The target was the quinol monooxygenase YgiN from Kineococcus.

Target sequence: MSTPTAPGGPDGTNTYVLVVVLRARPGRAGQVLTRLHELAEVSLAEPGCLQYRVHRDVDDPATFALYEEWQDEAAWQRHDTGAQVVELLEALTPDLADPIAVRRLLPS

Starting minibinder sequence: MSEIEKLRAEFKKETKKVIKRILKKSFKSGKEDVSEKLKELGDDPERKREELEAFRKWGKKQIAWLRELAKEHIRRGDRLLNGLDDEEEQ

Backbone model:
Amino acid sequence: MSTPTAPGGPDGTNTYVLVVVLRARPGRAGQVLTRLHELAEVSLAEPGCLQYRVHRDVDDPATFALYEEWQDEAAWQRHDTGAQVVELLEALTPDLADPIAVRRLLPS
Amino acid sequence: MSEIEKLRAEFKKETKKVIKRILKKSFKSGKEDVSEKLKELGDDPERKREELEAFRKWGKKQIAWLRELAKEHIRRGDRLLNGLDDEEEQ
């Protein structure tokens, strides 16, 4: 008899954590921030979402960061490919100055 | 298995449709912003050239990013669907 060996195995101790950085185009920071709060609210209601927090950069009022924590990678993948996230990205992306930057994190 | 294959094909098709819509919306939004800026600049050919070049650079970044995003999104969908195939084979 064998036990699972993947993340989220017998004792699954690591959650799926990422930081997402977005920068709004000039004059678009308000719309971007509003959309990010909508995304956070929807995401927190999803199974497997543990944290979804919106932060503003202290020096640049057009830059935002999301701290996301998911139960596992599969939960995040369902979120990322889900219709609600895709629809929100469709609405949000025209207002962004840069590509969205994503960093996957582990505890140090 | 033909049902999983149908889902895979539909997912790829829908991903491409979404990317095309995003590009169209991005171009429209960027054109509106640059048009407003050009009006503010008046008759200043050098500054207008700079703003148009900035718009072109932004558009190229958006196109390149969205192409990579589409590829990554398709790869993630394939992994999820491959997981379903494995479960059904049990």
């Amino acid at each position: 008899m064998s036990t699972p060996t993947a993340p989220g195995g017998p004792d699954g101790t690591n959650t799926y954590v990422l930081v997402v950085v977005l920068r709004a185009r000039p004059g678009r920071a308000g719309q971007v921030l509003t959309r990010l709060h909508e995304l956070a609210e929807v995401s927190l209601a999803e199974p497997g979402c543990l944290q979804y927090r919106v932060h503003r950069d202290v020096d640049d009022p057009a830059t935002f960061a999301l701290y996301e924590e998911w139960q596992d990678e599969a939960a995040w993948q369902r979120h990322d490919t889900g219709a609600q996230v895709v629809e929100l990205l469709e609405a949000l992306t025209p207002d962004l100055a840069d590509p969205i930057a994503v960093r996957r994190l582990l505890p140090s | 298995m033909s049902e999983i294959e149908k889902l895979r094909a539909e997912f790829k098709k829908e991903t491409k449709k979404v990317i095309k819509r995003i590009l169209k919306k991005s171009f429209k939004s960027g054109k509106e912003d640059v048009s407003e800026k050009l009006k503010e600049l008046g008759d200043d050919p050098e500054r207008k050239r700079e703003e148009l070049e900035a718009f072109r650079k932004w558009g190229k970044k958006q196109i390149a990013w969205l192409r990579e995003l589409a590829k990554e999104h398709i790869r993630r969908g394939d992994r999820l669907l491959n997981g379903l195939d494995d479960e059904e084979e049990q």

All structures and binding effects described here were computed, and only experiments could confirm them.

## Candidate 1: the second helix

The binder received Lys61Glu/His73Arg/Arg76Tyr. Lys61 had paired with target Asp98, His73 had rested against target Thr81, and Arg76 had lain on target Trp76 while forming a salt bridge with Asp80.

These substitutions produced weaker predicted binding, so the starting design remained the reference. Arg73 added a hydrogen bond to the target's Asp80 backbone, but Tyr76 gave up the salt bridge and Glu61 faced Asp98 with a like charge. Losing charge complementarity probably outweighed the gain.

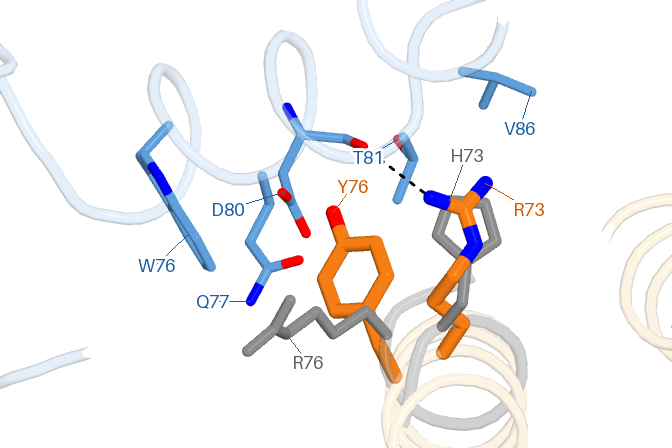
Arg76Tyr and His73Arg near target Trp76, Asp80 and Thr81, with old side chains gray, new ones orange and target residues blue. Here and below, any dashes link polar atoms that lie close in one sampled model; the discussion ignores those that don't recur across predictions.

## Candidate 2: first-helix charges

Arg21Lys/Lys25Gln/Asp33Ala changed the binder's Arg21 and Lys25, both paired with target Glu90, and its Asp33, paired with target Arg25 and Arg28.

Following these changes, the target was predicted to be bound far worse than by the reference. No reliable binding arrangement emerged. Neutralizing positions 25 and 33 plausibly removed electrostatic anchors, although their effects could not be separated.

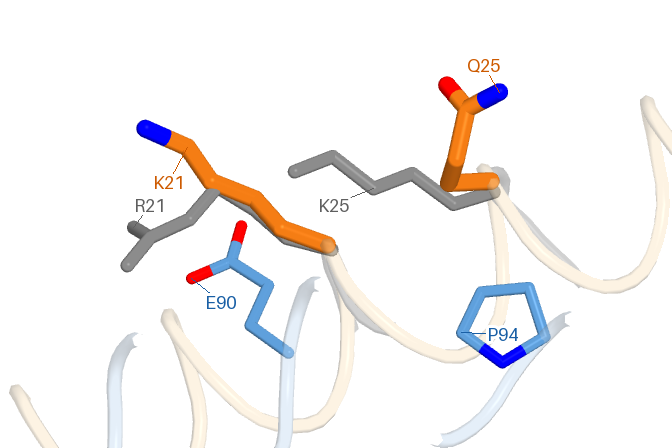
Lys25Gln and Arg21Lys overlaid on the earlier pose, near target Glu90 and Pro94.

## Candidate 3: position 33

Asp33Glu lengthened the binder's acidic partner for target Arg25 and Arg28.

Carrying it, the binder was expected to attach less firmly. The salt bridges survived, but binder Leu66 lost contact with target Thr93. The longer side chain may have shifted how the binder sat.

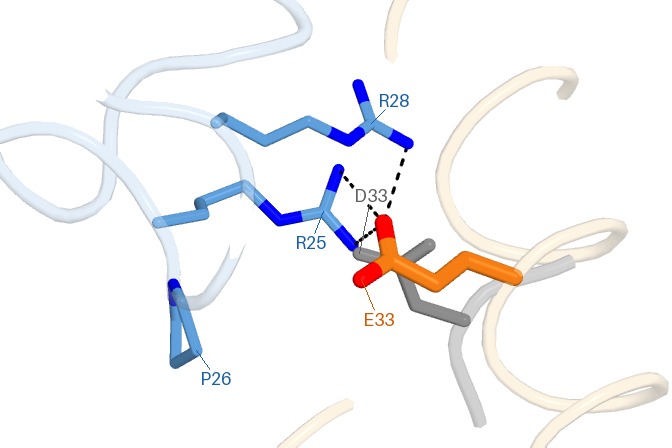
Asp33Glu beside target Arg25, Pro26 and Arg28.

## Candidate 4: along the first helix

Phe11Val/Arg21Leu/Ile22Thr altered binder residues that had touched target Thr81, Glu90, and Glu90 and Thr93, respectively.

The result was much weaker predicted binding. The complex could not be modelled with confidence. Shrinking two hydrophobic side chains while removing a positive charge probably left this helix too little to grip with.

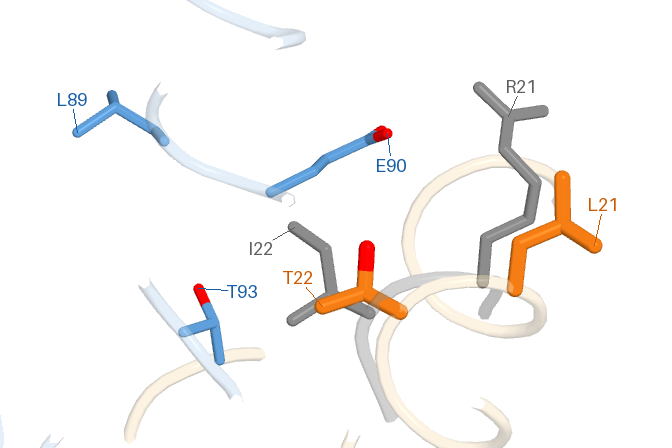
Ile22Thr and Arg21Leu near target Leu89, Glu90 and Thr93.

## Candidate 5: both helices

In Ile22Met/Arg56Ile/Arg76Lys, binder Ile22 had leaned on target Glu90 and Thr93, Arg56 had made no lasting contact, and Arg76 had engaged target Trp76 and Asp80.

The target was predicted to be bound better, and this candidate became the reference. Met22 traded target Thr93 for Leu89, while Lys76 preserved arginine's interactions. Binder Lys61 gained a hydrogen bond to the target's Ala97 backbone, though it also approached the like-charged Arg23. Flexible methionine may have suited the leucine surface, but no substitution was isolated.

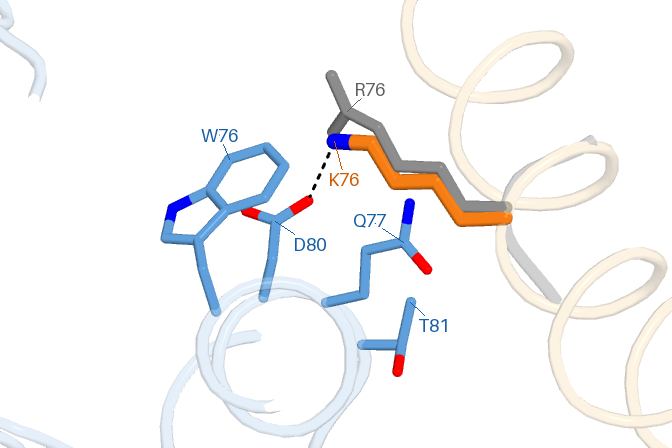
Arg76Lys beside target Trp76, Gln77, Asp80 and Thr81.

## Candidate 6: position 11

Phe11Trp enlarged the binder's aromatic ring over target Thr81.

With tryptophan, the binder was expected to attach more firmly, and the substitution joined the reference. Trp11 touched the same residue, so no new partner explained the gain. Its broader ring may have covered the threonine more fully.

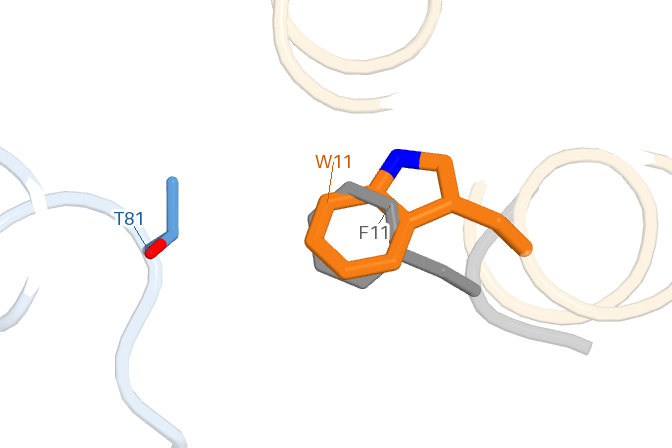
Phe11Trp against target Thr81.

## Candidate 7: position 66

Leu66Ala shortened a binder side chain that had nestled against target Thr93.

The substitution produced weaker computed binding and was dropped. Ala66 no longer reached the target consistently, suggesting that leucine's nonpolar bulk had filled useful space.

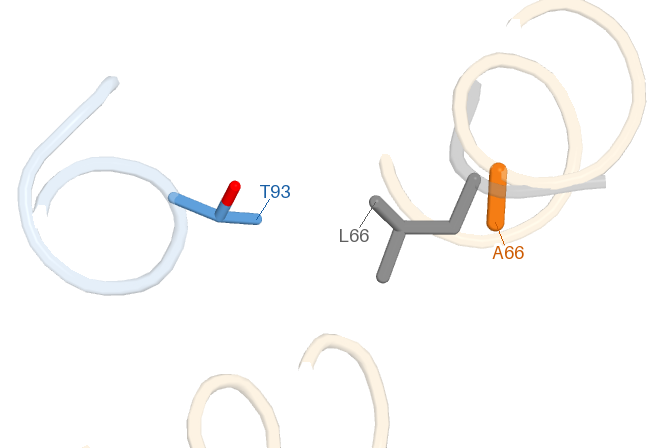
Leu66Ala near target Thr93.

## Candidate 8: late in the second helix

Ala70Gly/Asp78Asn/Arg79Glu replaced binder residues that had no persistent contact with the target.

Afterwards, the target was predicted to be bound better, making this the new reference. Glu79 hydrogen-bonded to target Gln77, despite lying near the negative Glu73, and binder Lys76 and Leu80 also settled against Gln77. Around target Glu90, binder Val18 gained packing while Arg21 and Lys25 lost theirs but kept their salt bridges. A closer fit at Gln77 may have helped, though the credit belonged to the whole set.

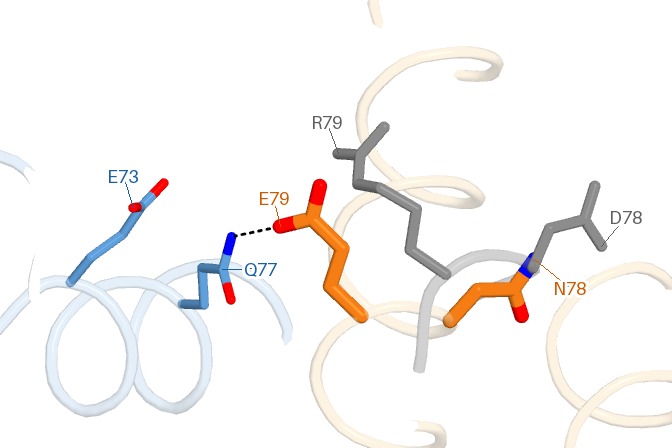
Arg79Glu and Asp78Asn near target Glu73 and Gln77.

## Candidate 9: position 30

Gly30Ala added a methyl group where the binder had only grazed target Arg25.

Carrying alanine, the binder was expected to attach less firmly than the reference. Contact with Arg25 stayed marginal, while packing against target Glu90 passed from binder Val18 to Arg21. Glycine's small size or backbone freedom may have mattered.

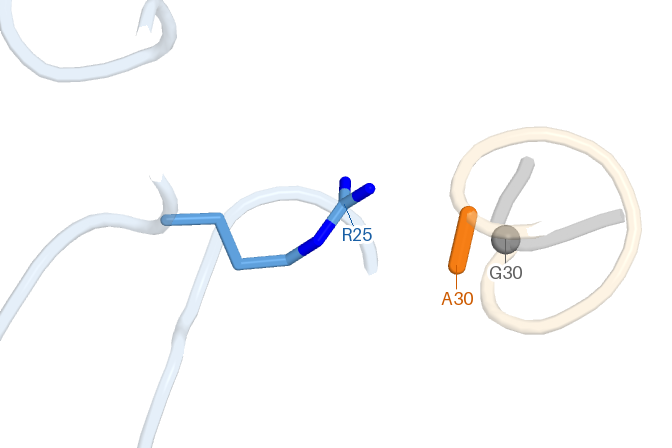
Gly30Ala beside target Arg25.

## Candidate 10: positions 21, 79 and 80

Arg21His/Glu79Arg/Leu80Thr changed the binder's salt bridge to target Glu90, its hydrogen bond to Gln77, and the leucine lying across target Ala74, Gln77 and Arg78.

The combination gave weaker predicted binding and was set aside. Arg79 paired with target Glu73 and Thr80 hydrogen-bonded to Gln77, but leucine's packing disappeared, and neither His21 nor binder Lys25 formed a salt bridge with Glu90. The new polar contacts apparently did not repay those losses.

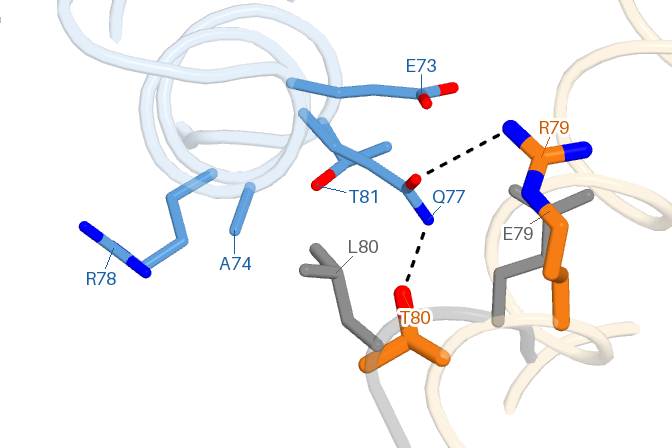
Leu80Thr and Glu79Arg near target Glu73, Ala74, Gln77 and Arg78.

## Candidate 11: positions 22, 58 and 79

The binder received Met22Ala/Trp58Asp/Glu79Tyr. Met22 had touched target Leu89 and Glu90, and Glu79 had bonded to Gln77. Trp58 had covered target Arg25 and Ala97 and hydrogen-bonded to the Leu96 backbone.

The target was predicted to be bound far worse than by the reference. No dependable pose remained, plausibly because so much hydrophobic surface had gone from both helices.

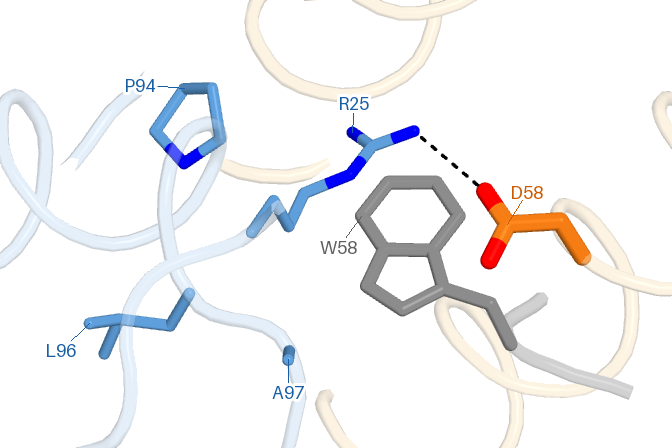
Trp58Asp near target Arg25, Pro94, Leu96 and Ala97.

## Candidate 12: an acid at position 30

Gly30Asp put a carboxylate where the binder's glycine had brushed target Arg25.

The binder was expected to attach much less firmly than the reference. Asp30 did form a salt bridge with Arg25, but binder Val18 came away from target Glu90 and Trp58 from Ala97. As with alanine, accommodating a side chain here seemed to disturb packing elsewhere.

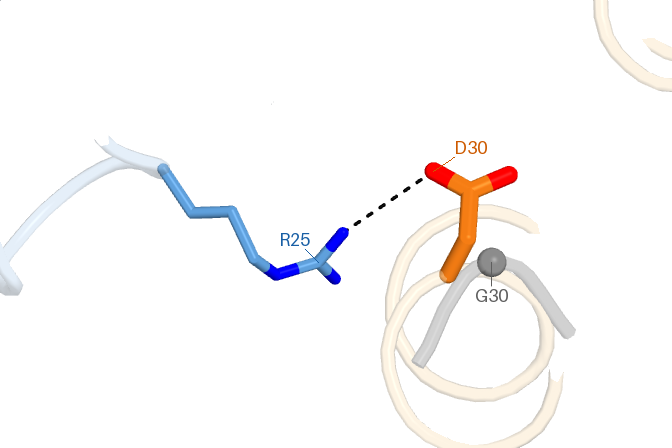
Gly30Asp beside target Arg25, with the old binder overlaid on the new pose.

## Candidate 13: positions 25, 30 and 58

Lys25Phe/Gly30Glu/Trp58Ala replaced the binder's lysine paired with target Glu90, its glycine near Arg25, and its tryptophan spanning target Arg25, Leu96 and Ala97.

This produced far weaker predicted binding than the reference. The binder's placement became uncertain. The lost charge, the missing ring and the added bulk at position 30 could each have contributed.

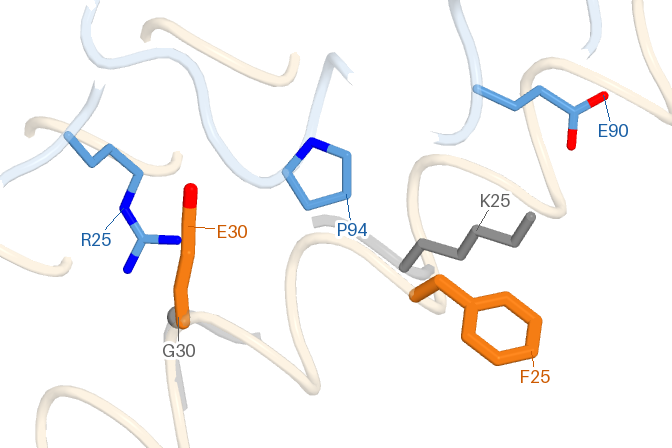
Lys25Phe and Gly30Glu overlaid on the earlier pose, near target Arg25, Glu90 and Pro94.

## Candidate 14: positions 25, 77 and 80

Before Lys25Ala/Gly77Pro/Leu80Phe, binder Lys25 had paired with target Glu90, Gly77 had skimmed Thr81, and Leu80 had covered target Ala74, Gln77 and Arg78.

Following the changes, the target was predicted to be bound much worse, and the reference stood. The Lys25 salt bridge vanished, and neither Pro77 nor Phe80 held the target. Binder Trp11 and Lys76 also lost packing against target Thr81 and Trp76, respectively. Proline may have distorted the second helix.

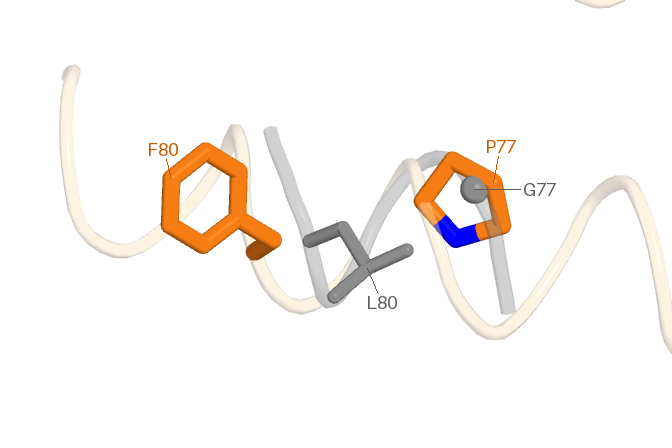
Leu80Phe and Gly77Pro, with the old binder overlaid on the new pose and no target residue close enough to draw.

## Candidate 15: positions 22, 30 and 76

Met22Gly/Gly30Glu/Lys76Arg affected binder contacts with target Leu89 and Glu90, with Arg25, and with Trp76, Gln77 and Asp80, respectively.

Carrying these, the binder was expected to attach far less firmly than the reference. No trustworthy pose was found. Arginine at 76 had been accommodated in the starting design, so the first-helix substitutions were the likelier causes.

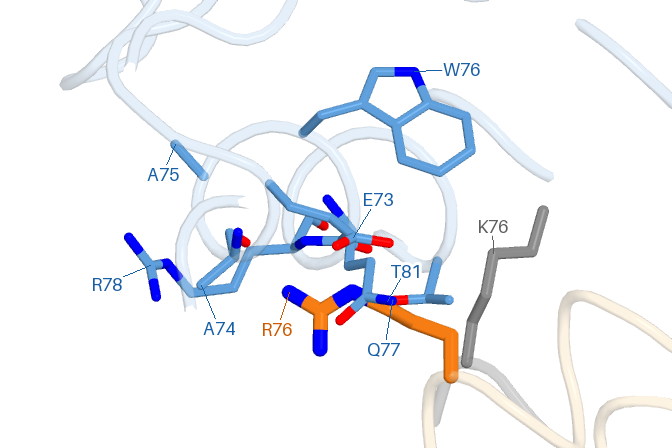
Lys76Arg overlaid on the earlier pose, near target Trp76, Gln77, Arg78 and Thr81.

## Candidate 16: positions 62, 77 and 80

Gln62Pro/Gly77Leu/Leu80Met replaced the binder's hydrogen-bond partner for the target Thr93 backbone, its glycine beside Thr81, and its leucine over Ala74, Gln77 and Arg78.

The outcome was much weaker predicted binding than the reference. The complex had no convincing arrangement. Proline probably disrupted the helix as well as the hydrogen bond, and Leu77 may have crowded the target.

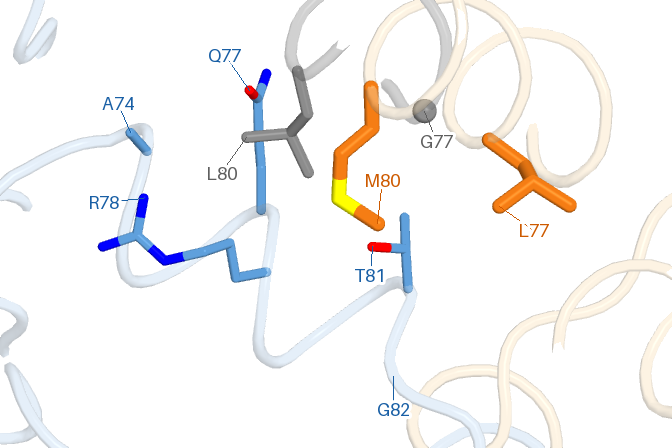
Leu80Met and Gly77Leu overlaid on the earlier pose, near target Ala74, Gln77, Arg78 and Thr81.

## The resulting design

Candidate 8 was the best overall, carrying Phe11Trp/Ile22Met/Arg56Ile/Ala70Gly/Arg76Lys/Asp78Asn/Arg79Glu. It had a confidently modelled interface and was predicted to bind far better than the starting design.

Final sequence: MSEIEKLRAEWKKETKKVIKRMLKKSFKSGKEDVSEKLKELGDDPERKREELEAFIKWGKKQIAWLRELGKEHIRKGNELLNGLDDEEEQ

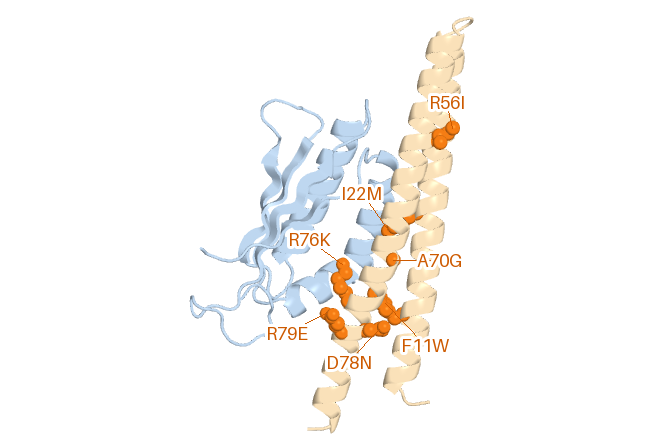
The final complex, with the target pale blue, the binder pale orange and side chains that differ from the start as orange spheres.

## What the target wanted

Single substitutions gave the clearest guidance. The predictions favored binder tryptophan over phenylalanine at 11, against target Thr81; leucine over alanine at 66, against Thr93; aspartate over glutamate at 33, facing Arg25 and Arg28; and glycine at 30.

Combined substitutions suggested, less certainly, keeping positive binder residues at 21 and 25 for target Glu90, at 61 for Asp98 and at 76 for Asp80. They also supported binder Met22 against Leu89, Trp58 across Arg25 and Ala97, Gln62 bonded to the Thr93 backbone, and Glu79 and Leu80 around Gln77. Binder Val18, Ser29 and Trp65 contributed contacts but were never varied.

The predictions argued against shrinking hydrophobic anchors, putting proline in the second helix, adding a side chain at 30, and accepting a new salt bridge at the expense of existing packing.